Editing a minibinder against FliW

The target was the flagellar assembly factor FliW from Pseudomonadota.

Target sequence: METENVAENETPESVVVETRFGDIEFSWDKGIYMPVGLLGFPEHHVFGLANIPNTSLDQFKLYQSLTDASLSFIVAPYNMESGVYADKDLMTAQKSLAIESADMAILMVVTIRSAPGGQGITMSTNLRAPILIDTARQVAWQHILPNENYSVQHDL

Starting binder: GSLEEYMEGEEISEDEAVELQLDAVEQARSALQLDIILENIRASVPGPNADLYLDVDEEAIRFADELRRSGFSPEEKRRRIREFLRRRR

All structures and binding outcomes here came from computation, and none was measured.

Step 1 was p.Asn40Ser, in the binder's third helix, and with it the binder appeared in the model to bind far less tightly. Asn40 had hydrogen-bonded to the target's Leu39 backbone and Gln142 while resting against Phe41. The variant could not be placed reliably, perhaps because serine is too short to bridge those partners.

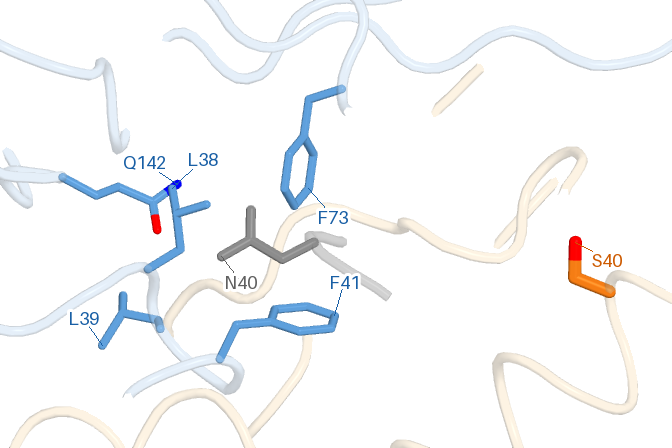
The p.Asn40Ser edit superimposed on the earlier pose near target Leu39, Phe41 and Gln142, with the old side chain gray, the new one orange and target residues blue. Throughout, dashed lines are the polar contacts of just the one model drawn; only those that persist from model to model count as bonds in the text.

In step 2, swapping in p.Gly47Lys left a much weaker predicted binder. This loop glycine had only grazed the target's Arg20, and with lysine no dependable binding mode emerged. Lysine may have restricted the loop or brought positive charge too near that arginine.

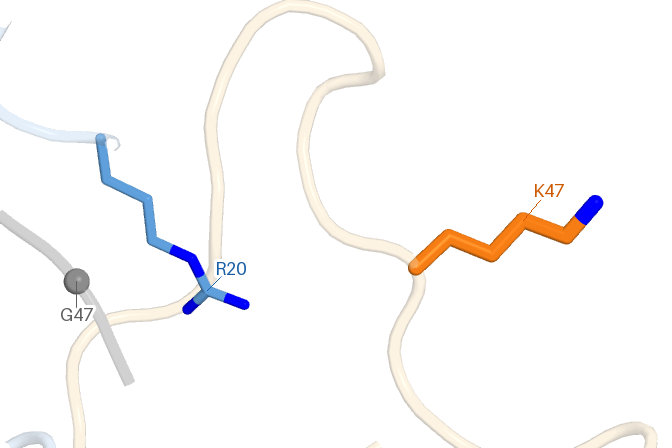
The p.Gly47Lys edit superimposed on the earlier pose beside target Arg20.

Bearing p.Arg42Gln in step 3, the binder was predicted to bind far less strongly. Arg42, in the third helix, had sat near the target's Arg113, so neutralizing it might have relieved repulsion. Instead the complex became uncertain, which the contacts did not explain.

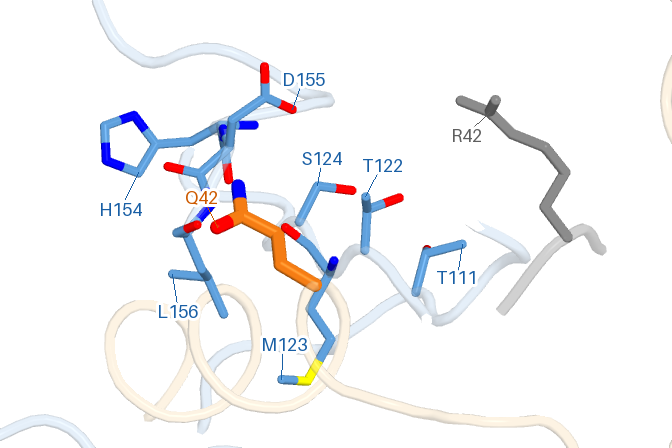
The p.Arg42Gln edit superimposed on the earlier pose near target Thr111 and Ser124.

With p.Gln27Asn in step 4, the binder appeared to bind far more tightly in the model. Neither side chain at this second-helix position touched the target consistently, although the binder's Gln21 gained contact with target Pro42. Any benefit of the shorter amide was probably indirect. This variant became the working design.

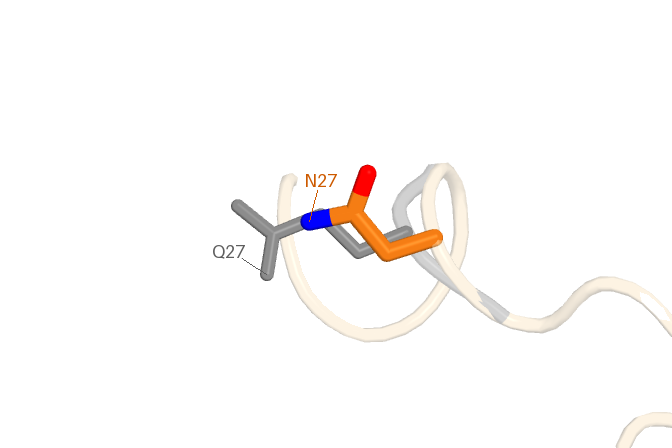
The p.Gln27Asn edit, with no target residue close enough to draw.

Step 5 swapped in p.Leu32Glu, leaving a far weaker predicted binder. Leu32, in the third helix, had nestled against the target's loop residues Arg128 and Ile144. Glutamate still touched Ile144 and formed a salt bridge with Arg128, but charge pairing apparently could not replace leucine's nonpolar fit.

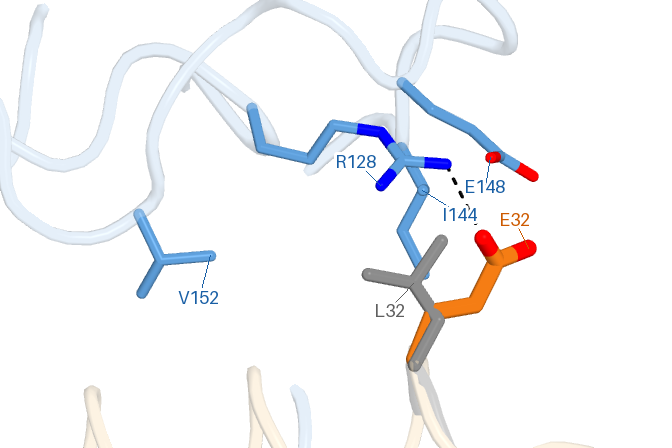
The p.Leu32Glu edit near target Arg128 and Ile144.

Bearing p.Ile61Phe in step 6, the binder had a lower predicted affinity. Both side chains, in the fifth helix, lay against the target's Arg113, and the binder's Leu3 gained contact with target Tyr33. These contacts offered no clear reason for the decline.

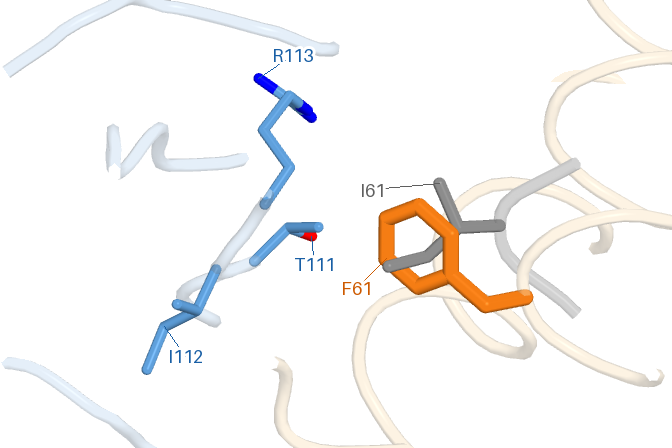
The p.Ile61Phe edit beside target Arg113.

With p.Arg42Tyr in step 7, the modelled binding was far less tight. In the working design, Arg42 leaned on the target's strand residue Thr111, whereas tyrosine only brushed Thr111 and Arg113. The binder's Gly47 gained a backbone hydrogen bond to target Ser70, but its second helix lost contacts with target Gly40, Pro42 and Glu43, possibly the costlier change.

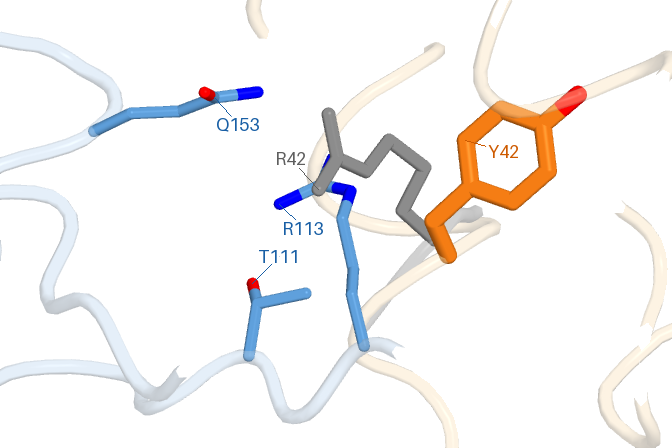
The p.Arg42Tyr edit near target Thr111 and Arg113.

In step 8, swapping in p.Leu32Tyr made for a much weaker predicted binder. Tyrosine kept leucine's contact with the target's Ile144 but lost Arg128. A flat ring seemed a poor substitute for a compact, branched side chain here.

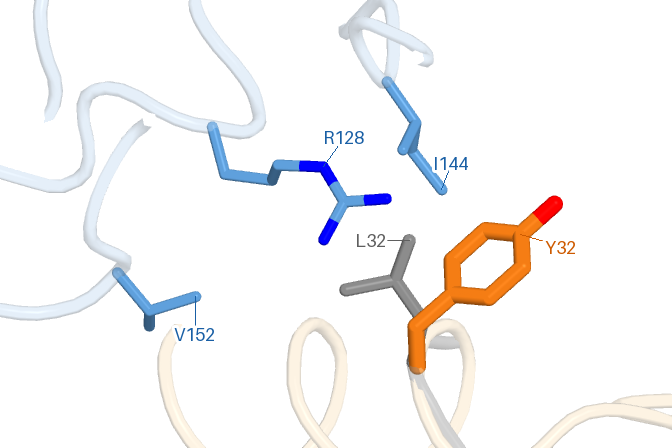
The p.Leu32Tyr edit near target Arg128 and Ile144.

Bearing p.Val45Thr in step 9, the binder was expected to bind less strongly. Val45, in a loop, had made a backbone hydrogen bond to the target's Ser72 and lain against Ser72 and Phe73. Threonine kept that bond and added others to Arg20 and Ser70, but gave up the packing against Ser72 and Phe73. The polar gains apparently did not repay the nonpolar loss.

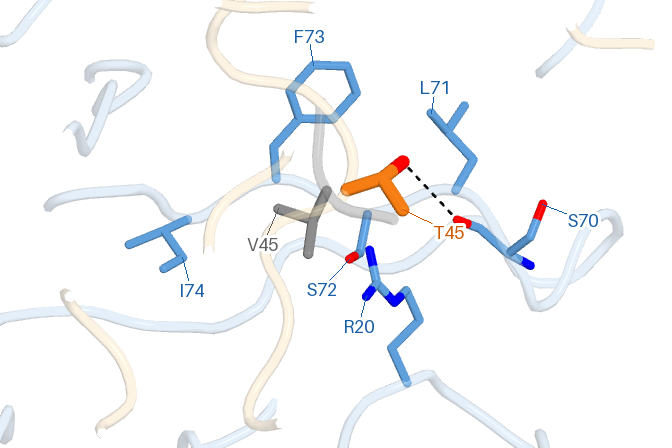
The p.Val45Thr edit near target Arg20, Ser70, Ser72 and Phe73.

With p.Arg42Phe in step 10, the binder appeared to bind less tightly in the model. Phenylalanine removed the like-charge pairing with the target's Arg113 but scarcely reached Thr111, and contacts along the binder's second helix were reshuffled. Again, removing the charge brought no net benefit.

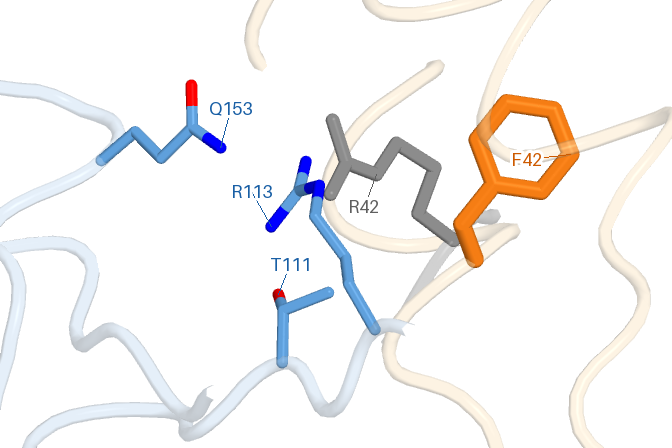
The p.Arg42Phe edit near target Thr111 and Arg113.

Step 11 swapped in p.Leu32Trp and left a far weaker predicted binder. Where leucine had fitted against the target's Arg128 and Ile144, tryptophan gave no trustworthy complex. As with tyrosine, the ring was probably too bulky or the wrong shape.

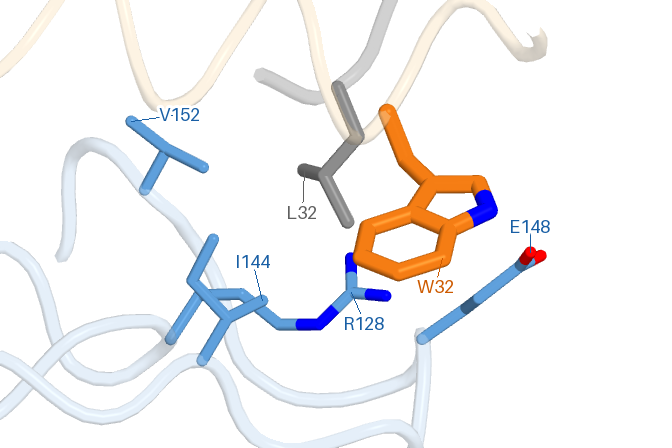
The p.Leu32Trp edit near target Arg128 and Ile144.

Bearing p.Arg42His in step 12, the binder was predicted to bind much less strongly. Histidine kept contact with the target's Thr111 and both touched and hydrogen-bonded to Arg113, while the binder's Gln21 lost target Pro42. Retaining Thr111 was thus not enough, and arginine's advantage over all its replacements remained unexplained.

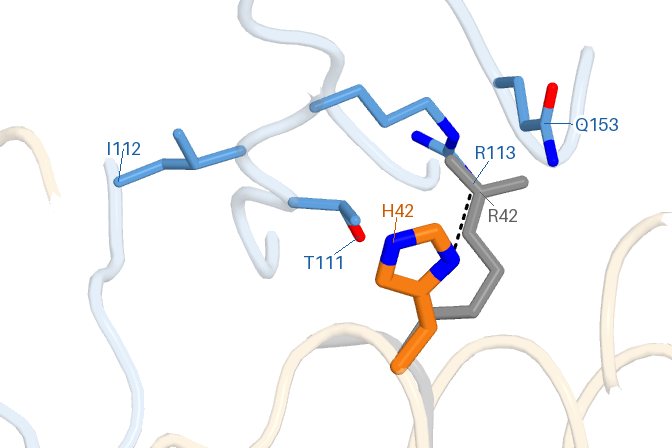
The p.Arg42His edit near target Thr111 and Arg113.

With p.Ile37Ala in step 13, the modelled binding was far tighter. Ile37, in the third helix, had pressed against the target's loop at Leu39 and Gly40, while alanine touched only Leu39. The binder settled differently: its Leu3 left target Val46, and its Tyr6 moved from target Tyr33 and His45 to Arg20, Phe21 and Ile74. Trimming the side chain may have allowed this new seating. The working design now carried both Asn27 and Ala37.

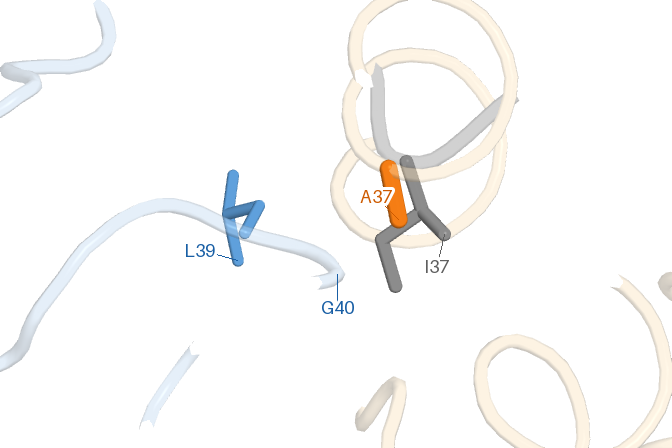
The p.Ile37Ala edit beside target Leu39 and Gly40.

In step 14, swapping p.Leu32Glu into this working design left a far weaker predicted binder. The salt bridge to the target's Arg128 formed again, but contact with Ile144 was lost, the glutamate lay near target Glu148, and the binder moved. Like charges may have added to the cost of losing leucine.

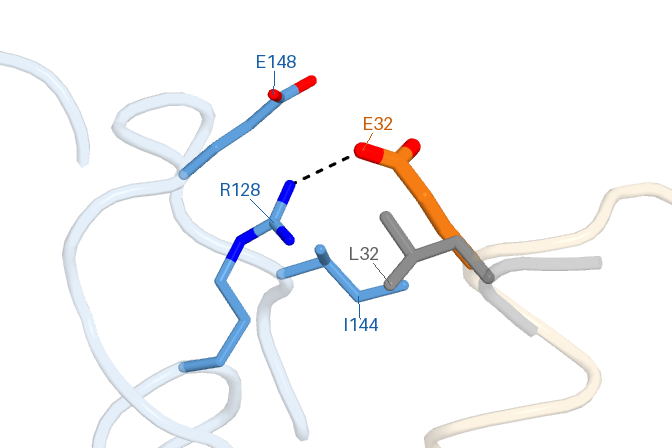
The p.Leu32Glu edit near target Arg128, Ile144 and Glu148.

Bearing p.Ser30Asp in step 15, the binder had a much lower predicted affinity. Neither residue at this loop position made lasting contact with the target, yet the binder changed position. Its Val45 gained target Arg20 and Ser72, while its Tyr6 lost Arg20, Phe21 and Ile74. The edit seemed to act indirectly, perhaps through the loop's shape.

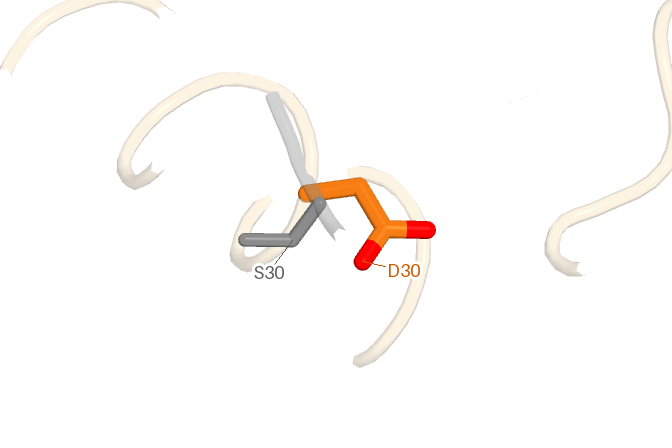
The p.Ser30Asp edit, with no target residue close enough to draw.

With p.Gln21Ile in step 16, the binder appeared in the model to bind about as tightly. This second-helix position no longer engaged the target consistently, and isoleucine did not either, which probably explained the tolerance. The binder's Asn40 lost contact with target Phe41, and the edit was not kept.

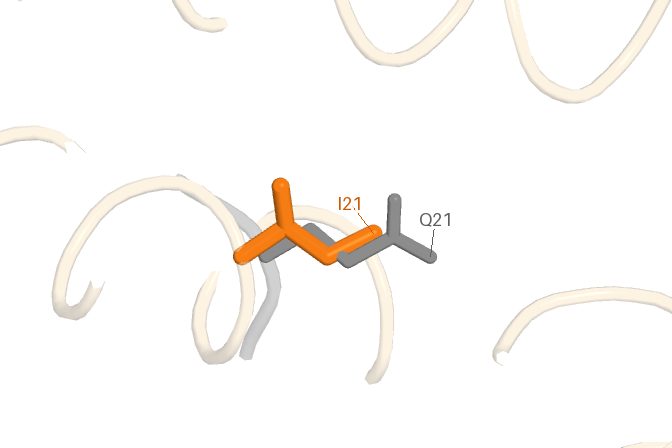
The p.Gln21Ile edit, with no target residue close enough to draw.

Step 17 swapped in p.Pro46Ser, leaving a much weaker predicted binder. The loop proline had rested against the target's Arg20. Serine made hydrogen bonds with Arg20 and Ile112, but the binder's Tyr6 lost contact with target Ile74 and Ile112. Proline's rigidity may have helped hold that arrangement together.

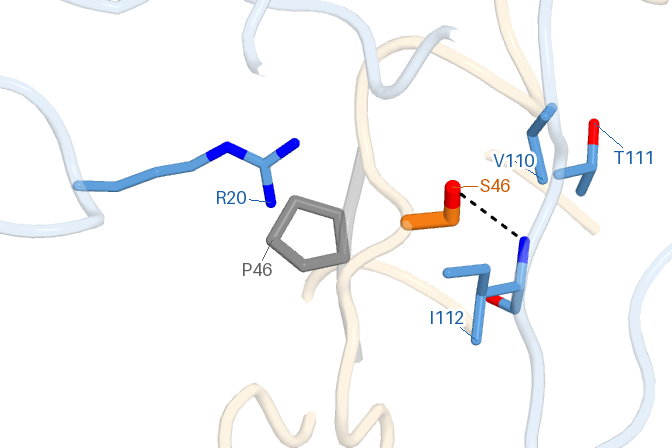
The p.Pro46Ser edit near target Arg20 and Ile112.

The best design overall carried p.Gln27Asn + p.Ile37Ala. It was predicted to bind far better than the starting binder, with a confidently modelled interface.

Final binder: GSLEEYMEGEEISEDEAVELQLDAVENARSALQLDIALENIRASVPGPNADLYLDVDEEAIRFADELRRSGFSPEEKRRRIREFLRRRR

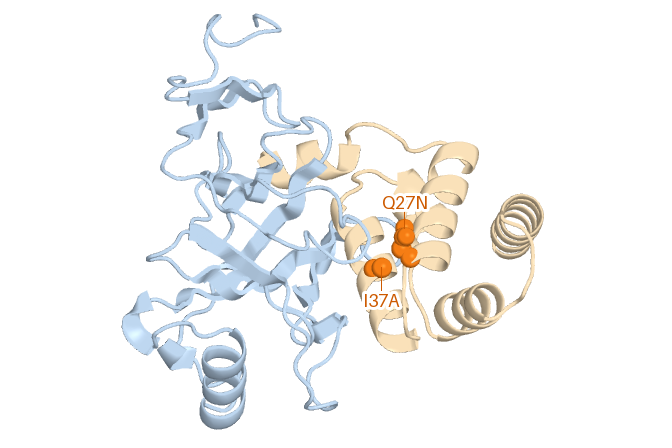
The whole final complex, with the target pale blue, the binder pale orange and the side chains that differ from the start as orange spheres.

The predictions favored an interface carried by the binder's third helix. They preferred leucine at position 32 against target Arg128 and Ile144, a small alanine at 37 against Leu39, and asparagine at 40 bridging the Leu39 backbone and Gln142. They also preferred arginine at 42, despite the nearby target Arg113. Among untested binder residues, Ile36 covered target Leu39, Ala129 and Ile144, Ile41 and Ala43 met Phe41 and Phe73 respectively, and Glu39 paired with Arg113.

Beyond that helix, the favored arrangement put the binder's Tyr6 against target Arg20, Phe21, Ile74 and Ile112, with binder Glu10 and Pro46 also meeting Arg20. Asn27 and Ser30 were preferred without steady contact, and Val45, Gly47 and Ile61 each beat the one alternative tried. The predictions argued against acidic or aromatic side chains at 32, and against trading nonpolar fit or loop rigidity for extra hydrogen bonds.